# Mutations in an antibody Fv directed at an Enterococcus SseB domain protein

The target is the enhanced serine sensitivity protein SseB C-terminal domain-containing protein from Enterococcus.

Target sequence, possibly a single domain (residues unprefixed): MSIGIPREYPEFFVDKCKKIFKKETKINKAFLLQMVRKNLQKSYLLVIDSKDEDQILPYVSISNKVQKYLGKEDILDIISLNSDFGRNVTKEYNPFYEK

Starting Fv (heavy chain H: and light chain L:, each numbered sequentially): VH: QVQLVQSGAEVKKPGSSVKVSCKASGGSIEDYAYSWVRQAPGQGLEWMGWIFLLYEMENYAQKFQGRVIITADESSNTAYMELNSLKSEDTAVYYCAKGLGPDRVLVVGEDTGILDIWGQGTMVTVSS VL: DIVLTQTPLSLPVSLGDQASISCRSSQSLVDSDGDNFLHWYLQKPGQSPKLLIYKASNRFSGVPDRFSGSGSGTDFTLKISRVEAEDLGVYFCSQIVRYATPTFGAGTKLELK

Co-folded model of the target and the binder:
Amino acid sequence: MSIGIPREYPEFFVDKCKKIFKKETKINKAFLLQMVRKNLQKSYLLVIDSKDEDQILPYVSISNKVQKYLGKEDILDIISLNSDFGRNVTKEYNPFYEK
Amino acid sequence: QVQLVQSGAEVKKPGSSVKVSCKASGGSIEDYAYSWVRQAPGQGLEWMGWIFLLYEMENYAQKFQGRVIITADESSNTAYMELNSLKSEDTAVYYCAKGLGPDRVLVVGEDTGILDIWGQGTMVTVSS
Amino acid sequence: DIVLTQTPLSLPVSLGDQASISCRSSQSLVDSDGDNFLHWYLQKPGQSPKLLIYKASNRFSGVPDRFSGSGSGTDFTLKISRVEAEDLGVYFCSQIVRYATPTFGAGTKLELK
């Protein structure tokens, strides 16, 4: 499995995410990566840092707002930056959104 | 479609351990969260924990913290649940279940608790 | 932990009856967009549970339209418009608002009179 910046960067999706996240007072940072699995399946990985004492957001609310800006066959995974995996995969990259 | 086949029934003595397997087919064990849920005879459902191998994440219910180990092996496409220091109240059917997978979106943590595919269950009997 | 309280615990019916099952939560299960993180499962006799309804009102694939879920916040209802023999079993509600600890209701047994 490989993870990195998408080769075909989804500028429209990212621009919509920026506008949506600006309204969300709890979101501090967001990163966009792409995963390519062993079976060559691709998915976008959205890594979100939030200002929440229990480090849990209803990310489903976020997904409902942004998924329509991706193609019908695009897959989106959403994880917390406050995880070992989230921290490890983002440490070499800049967020596309920072409050 | 993912299918889950669990290992066979087990009879154990108090103080011992059990390891139940859950083999996936029709999908990769890596690509979904897998929960373990138990049901004591005539009782309701009790969530024990989950693993999401792709993200190297696992989480355990507080009640089981320190006694349960949930693992997964990509090469055999199998998830495992090991319960240690068995007591008679651990007598139950143990289910593995797949979290709702993304056709389009997966929110790790929230969607991983919506269990769409269940194994057949494994009876573990703990008796003196 | 969020406690889910189901009523009734046993619901005797005749085939063709309408059935209604309640699930109440100790805490609100609604998010900022109004989505409710309450799910329903059916466990038929001798079988593992199966997902029926997710997020209060969304029928899972292959679930007949005689099943409907409703409710918001702390009060949720599962309705069966016309009970069929294959609908008999135990119905559980479940919540996952906080990703660390899903919980289940105690179950409602739908059985023939």
């Amino acid at each position: 499995m490989s993870i990195g910046i998408p080769r075909e960067y989804p500028e429209f999706f990212v621009d919509k995410c920026k506008k949506i996240f600006k309204k969300e007072t709890k979101i501090n940072k967001a990163f966009l990566l792409q995963m390519v699995r062993k079976n060559l399946q691709k998915s976008y990985l959205l890594v979100i840092d939030s200002k929440d004492e229990d480090q849990i957001l209803p990310y489903v609310s976020i997904s409902n707002k942004v998924q329509k800006y991706l193609g019908k066959e695009d897959i989106l995974d959403i994880i917390s930056l406050n995880s070992d995996f989230g921290r490890n995969v983002t440490k070499e990259y800049n967020p596309f959104y920072e409050k | 479609q993912v299918q889950l086949v669990q290992s066979g029934a087990e009879v154990k003595k108090p103080g011992s351990s059990v390891k139940v397997s859950c083999k996936a087919s029709g999908g990769s064990i890596e690509d979904y969260a897998y929960s373990w849920v138990r049901q004591a005879p005539g009782q309701g459902l009790e969530w024990m924990g989950w693993i999401f191998l792709l993200y190297e994440m696992e989480n355990y219910a507080q009640k089981f913290q320190g006694r349960v180990i949930i693992t997964a092996d990509e090469s055999s496409n199998t998830a495992y649940m090991e319960l240690n220091s068995l007591k008679s109240e651990d007598t139950a059917v143990y289910y593995c279940a797949k979290g709702l997978g993304p056709d389009r979106v997966l929110v790790v943590g929230e969607d991983t608790g919506i269990l769409d595919i269940w194994g057949q269950g494994t009876m573990v009997t703990v008796s003196s | 932990d969020i406690v889910l309280t189901q009523t009734p615990l046993s619901l005797p019916v005749s085939l063709g009856d309408q059935a209604s099952i309640s699930c109440r939560s100790s805490q609100s299960l609604v998010d900022s967009d109004g989505d409710n993180f309450l799910h329903w499962y059916l466990q038929k006799p001798g079988q593992s549970p199966k997902l029926l309804i997710y997020k209060a009102s969304n029928r899972f694939s292959g679930v007949p339209d005689r099943f409907s879920g409703s409710g918001s916040g702390t009060d949720f209802t599962l309705k069966i418009s016309r009970v069929e023999a294959e609908d008999l079993g135990v119905y559980f509600c479940s919540q996952i608002v906080r990703y660390a600890t899903p919980t289940f209701g105690a179950g409602t047994k739908l059985e023939l009179k």

All structures and effects on binding are computed predictions, not measurements.

## Round 1: H:P102R

The predicted effect of H:P102R on binding is strongly favorable. In CDR-H3, the proline only grazes D77, whereas the arginine forms a salt bridge with it and lies against both I75 and D77. These gains apparently outweigh the nearby positive charge of R37. The variant becomes the current lead.

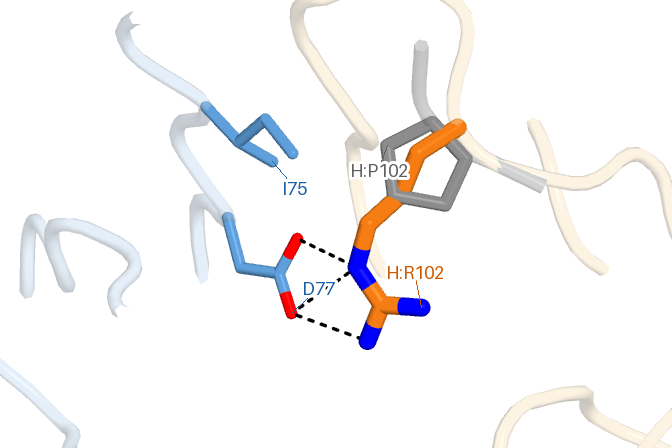
H:P102R beside I75 and D77, with the old side chain gray, the new one orange and target residues blue. In every panel, a dashed line is a polar contact in that particular model; the description keeps to bonds found in a majority of the models.

## Round 2: H:Y55V + H:R102L + L:K55R

I expect H:Y55V + H:R102L + L:K55R to weaken binding greatly. The variant cannot be placed reliably, so only the old contacts offer clues. H:Y55 in CDR-H2 rests on M35, L45, I79 and F85 and hydrogen-bonds to D77. Valine would fill less of this patch, and leucine cannot keep the H:R102 salt bridge. L:K55 in CDR-L2 merely brushes V60. The current lead stands.

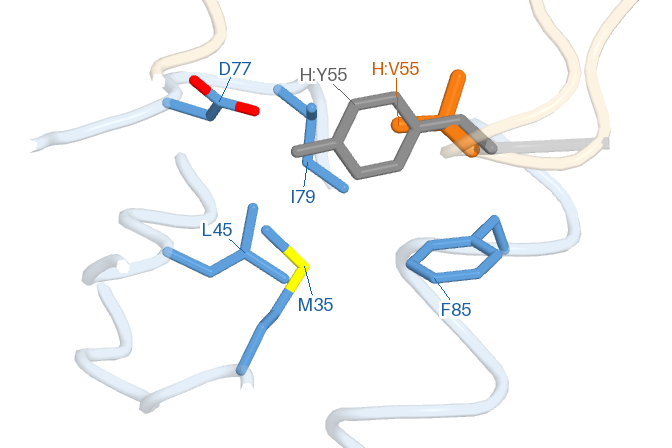
H:Y55V, overlaid on the earlier pose, with M35, L45, D77, I79 and F85.

## Round 3: H:V105D

For modelled binding, H:V105D is very harmful. This CDR-H3 valine nestles among S63, Q67, L76 and I78. Aspartate yields no dependable pose, probably because a charge is costly to bury against the two aliphatic residues. Valine stays.

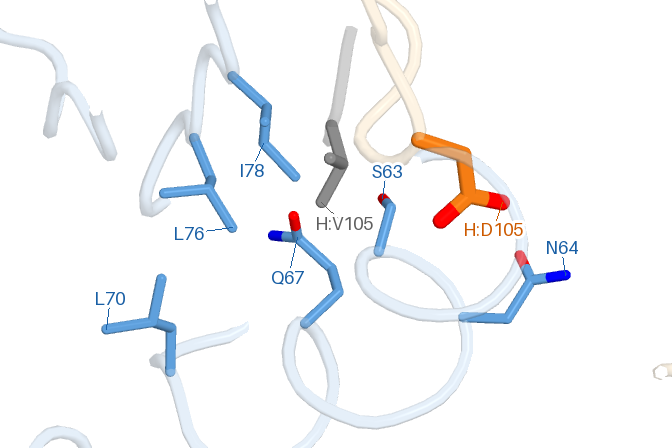
H:V105D among S63, N64, Q67, L70, L76 and I78.

## Round 4: H:L106S + L:K55R

Against the target, H:L106S + L:K55R is predicted to perform worse than the current lead. In CDR-H3, serine keeps the backbone hydrogen bonds to strand residues L76 and I78 but loses leucine's packing against D77. L:R55 skims V60 just as lysine does, making the lost packing the likelier cause. Neither mutation is kept.

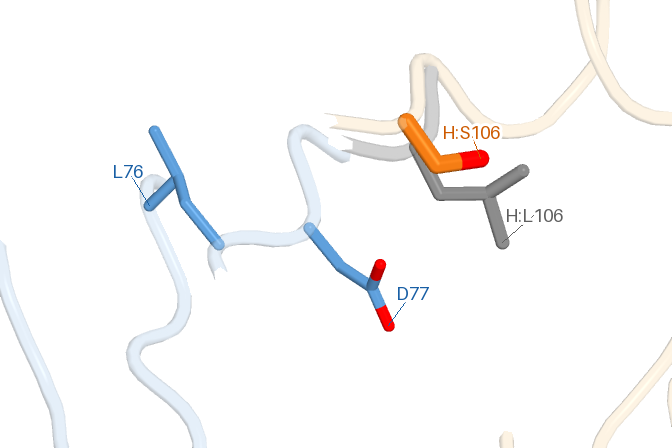
H:L106S beside L76 and D77.

## Round 5: H:R102T + H:R104S

If H:R102T + H:R104S is introduced, binding is expected to weaken sharply. No trustworthy pose emerges. In the current lead, H:R102 pairs with D77, while H:R104 reaches from CDR-H3 to hydrogen-bond with the backbone of Q67, L70 and G71. Short, neutral side chains probably serve neither role, and both arginines remain.

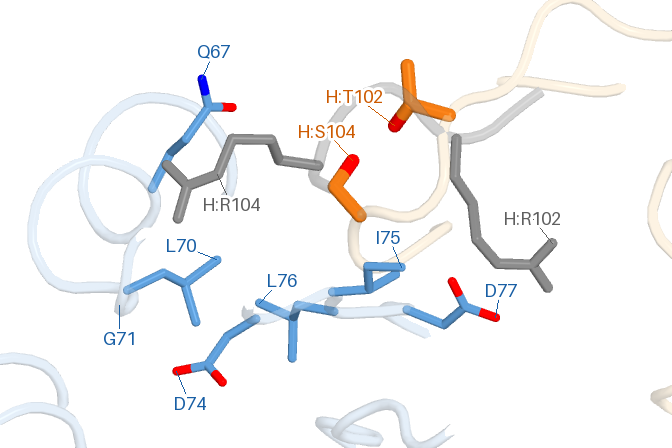
H:R102T + H:R104S, overlaid on the earlier pose, near Q67, L70, G71, I75 and D77.

## Round 6: H:Y55D + L:V30Y

The computed effect of H:Y55D + L:V30Y is strongly unfavorable, and the pose is uncertain. Aspartate would strip the ring from the hydrophobic patch and put a like charge near D77. L:V30 in CDR-L1 hardly contacts I56, though a bulkier tyrosine could also contribute. The pair is discarded.

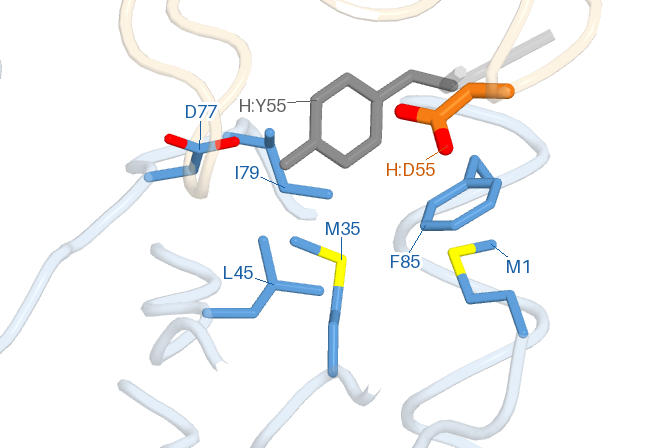
H:Y55D, overlaid on the earlier pose, with M1, M35, L45, D77, I79 and F85.

## Round 7: L:D31N + L:Y99F

I expect L:D31N + L:Y99F to strengthen binding. In CDR-L1, aspartate's glancing contact with S61 gives way to equally faint asparagine contacts with I56, L57, V60 and S61. In CDR-L3, phenylalanine loses tyrosine's hydrogen bond to S80 and just reaches E53. These contacts do not readily explain the gain. Both mutations enter the current lead.

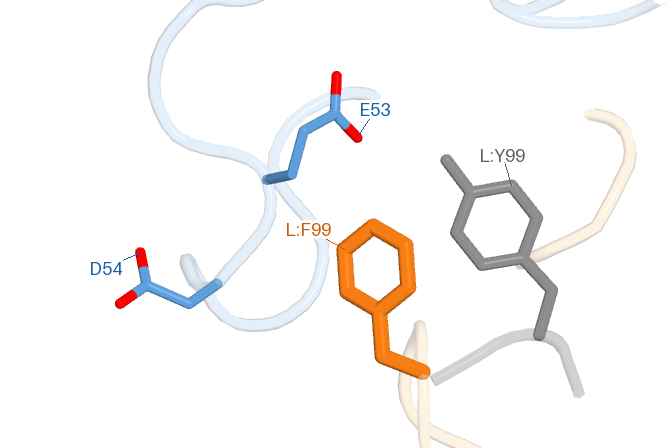
L:Y99F near E53 and D54, with the old binder overlaid on the new pose.

## Round 8: H:R104F + L:R98Y

For predicted binding, H:R104F + L:R98Y is severely detrimental. H:F104 retains backbone pairing with L76, but its ring cannot donate hydrogen bonds to L70 and G71. In CDR-L3, L:Y98 trades a salt bridge with E53 and packing against P58 and Y59 for contact with I56. Either loss could matter, and neither mutation advances.

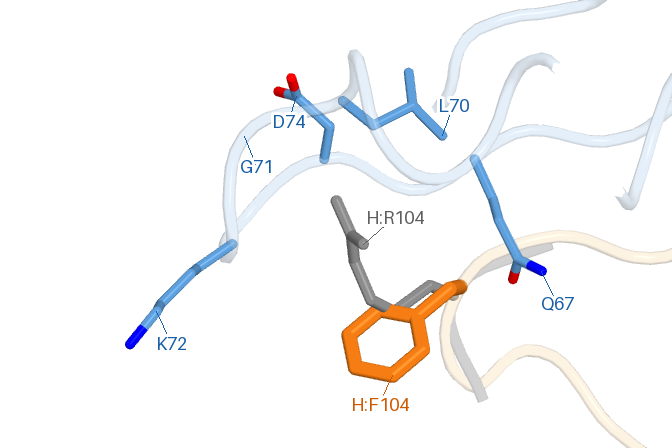
H:R104F with Q67, L70, G71, K72 and D74.

## Round 9: H:E56G + H:R102S + H:R104K

As modelled, H:E56G + H:R102S + H:R104K performs far worse than the current lead. Serine gives up the contacts with I75 and D77, and the salt bridge from H:D31 to R37 also disappears. Lysine leans on L70 without arginine's hydrogen bonds to that loop, while glycine in CDR-H2 loses only a marginal contact with F85. The current lead is unchanged.

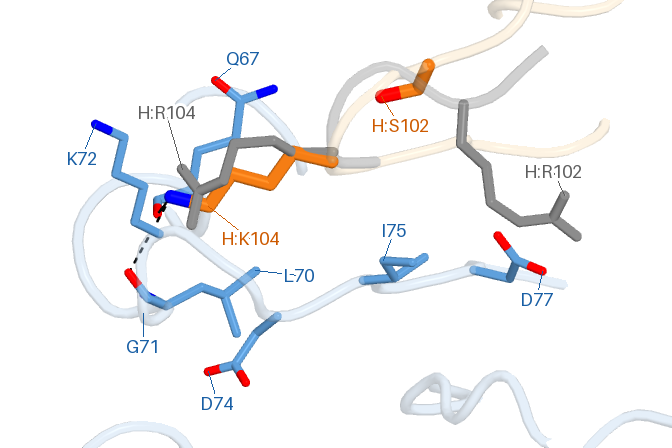
H:R102S + H:R104K near L70, G71, K72, I75 and D77.

## Round 10: H:L54P + H:R102S + L:S28I

With H:L54P + H:R102S + L:S28I, predicted binding falls steeply, and no pose is convincing. The H:R102 salt bridge is again removed, and proline may distort CDR-H2 where leucine meets M1. L:S28 in CDR-L1 is only peripheral to I56. The effects cannot be separated, and all three mutations are dropped.

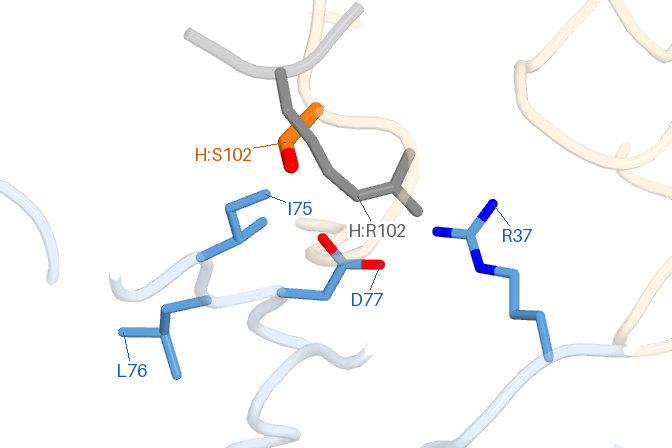
H:R102S, overlaid on the earlier pose, with R37, I75, L76 and D77.

## Round 11: H:R104K

The predicted effect of H:R104K alone is roughly neutral. Arginine hydrogen-bonds to the backbone of L70 and G71, whereas lysine rests on L70 and bonds to the backbone of G71, K72 and D74. Either long, cationic donor seems to suit this loop, which suggests that the loss in round 9 depends on the other mutations. The current lead keeps arginine.

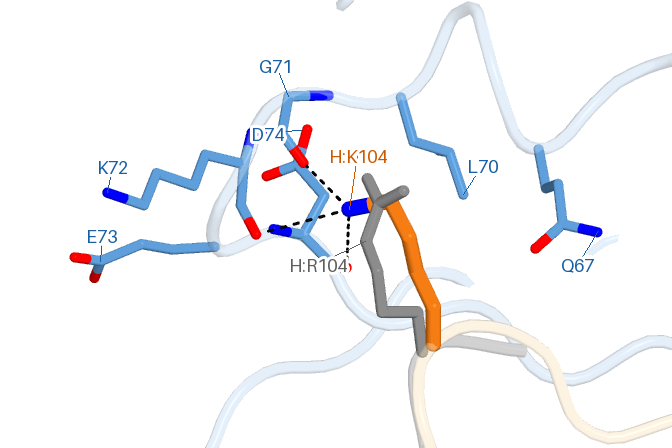
H:R104K beside Q67 and the stretch from L70 to D74.

## Round 12: H:L106V + L:D33S

I expect H:L106V + L:D33S to weaken binding substantially. Valine preserves the backbone bonds to L76 and I78. In CDR-L1, serine still hydrogen-bonds to S61 but forfeits the salt bridge with K65. That loss is a plausible cause, although an effect of the shorter, beta-branched valine cannot be excluded. Neither is retained.

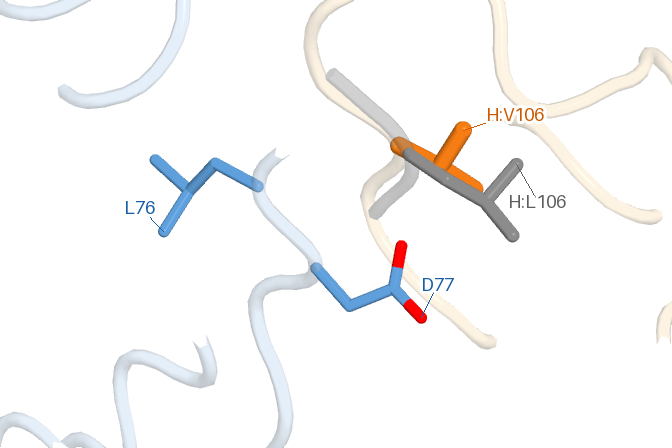
H:L106V beside L76 and D77.

## Round 13: H:R102K + H:L106I + L:D35Y

For computed binding, H:R102K + H:L106I + L:D35Y is very damaging. Despite its charge, H:K102 makes no persistent target contact, hinting that arginine's reach or guanidinium group matters. Isoleucine keeps the backbone pairing, and L:Y35 in CDR-L1 keeps the hydrogen bond to N64 while adding packing there. Elsewhere, H:V107 and H:E110 lose their packing against V60. The current lead holds.

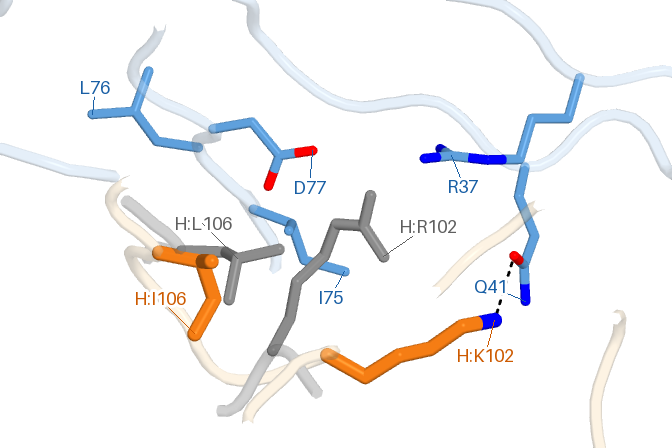
H:R102K + H:L106I with R37, Q41, I75, L76 and D77.

## Round 14: H:D111P + L:S32H + L:F99I

The H:D111P + L:S32H + L:F99I variant is predicted to fare worse than the current lead. Proline in CDR-H3 loses a faint contact with V60, and histidine in CDR-L1, like serine, only skirts S61. L:I99 gains a backbone hydrogen bond with D54, but L:D33 loses its salt bridge to K65 and H:R102 its packing against D77. These indirect losses may outweigh the gain, and the variant is set aside.

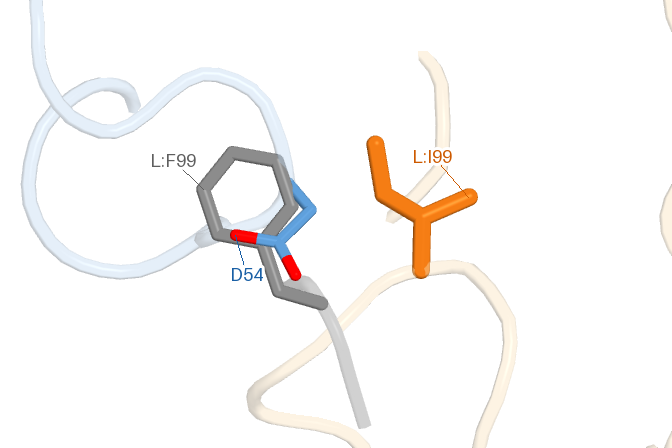
L:F99I beside D54, with the old binder overlaid on the new pose.

## Round 15: H:L106R + L:F37L + L:A100S

If H:L106R + L:F37L + L:A100S is introduced, binding is expected to improve. H:R106 keeps the backbone pairing and adds packing and a salt bridge with D77. In CDR-L1, leucine retains phenylalanine's contacts with L57 and V60 and adds I56. Neither L:A100 nor L:S100 in CDR-L3 steadily engages the target. The extra salt bridge is an attractive explanation, but no variant isolates it. All three mutations are carried forward.

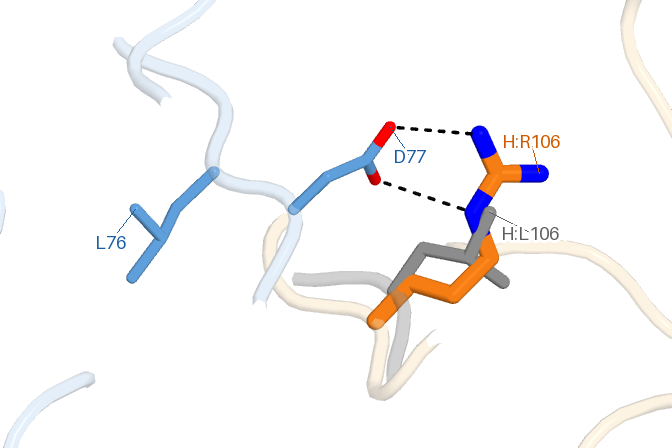
H:L106R beside L76 and D77.

## H:P102R + H:L106R + L:D31N + L:F37L + L:Y99F + L:A100S

The round 15 design is the best overall, with predicted binding far better than the starting Fv: VH: QVQLVQSGAEVKKPGSSVKVSCKASGGSIEDYAYSWVRQAPGQGLEWMGWIFLLYEMENYAQKFQGRVIITADESSNTAYMELNSLKSEDTAVYYCAKGLGRDRVRVVGEDTGILDIWGQGTMVTVSS VL: DIVLTQTPLSLPVSLGDQASISCRSSQSLVNSDGDNLLHWYLQKPGQSPKLLIYKASNRFSGVPDRFSGSGSGTDFTLKISRVEAEDLGVYFCSQIVRFSTPTFGAGTKLELK

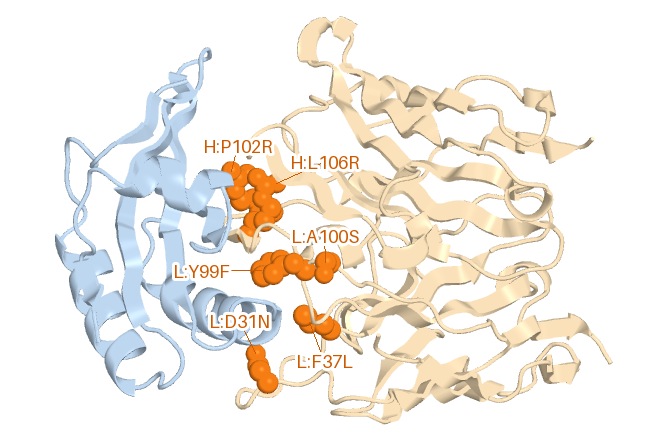
The final complex, with the target pale blue, the binder pale orange and side chains that differ from the start as orange spheres.

The predictions favor a CDR-H3 that pairs with the target strand at L76 and I78 through the backbones of H:104, H:106 and H:108. Around this pairing, they prefer a hydrophobic residue at H:105, arginine or lysine at H:104, and arginine facing D77 at H:102 and probably H:106. Tyrosine at H:55 appears well suited to the patch formed by M35, L45, I79 and F85.

On the light chain, where all evidence comes from combined mutations, the favored design covers I56, L57 and V60 with L:L37, hydrogen-bonds to S61 and N64 through L:D33 and L:D35, and sets L:R98 and L:F99 against D54.

The predictions most clearly disfavor aspartate at H:105. Less directly, they argue against replacing H:R102, even with lysine, against small residues at H:55, and against short or nonpolar side chains at H:104.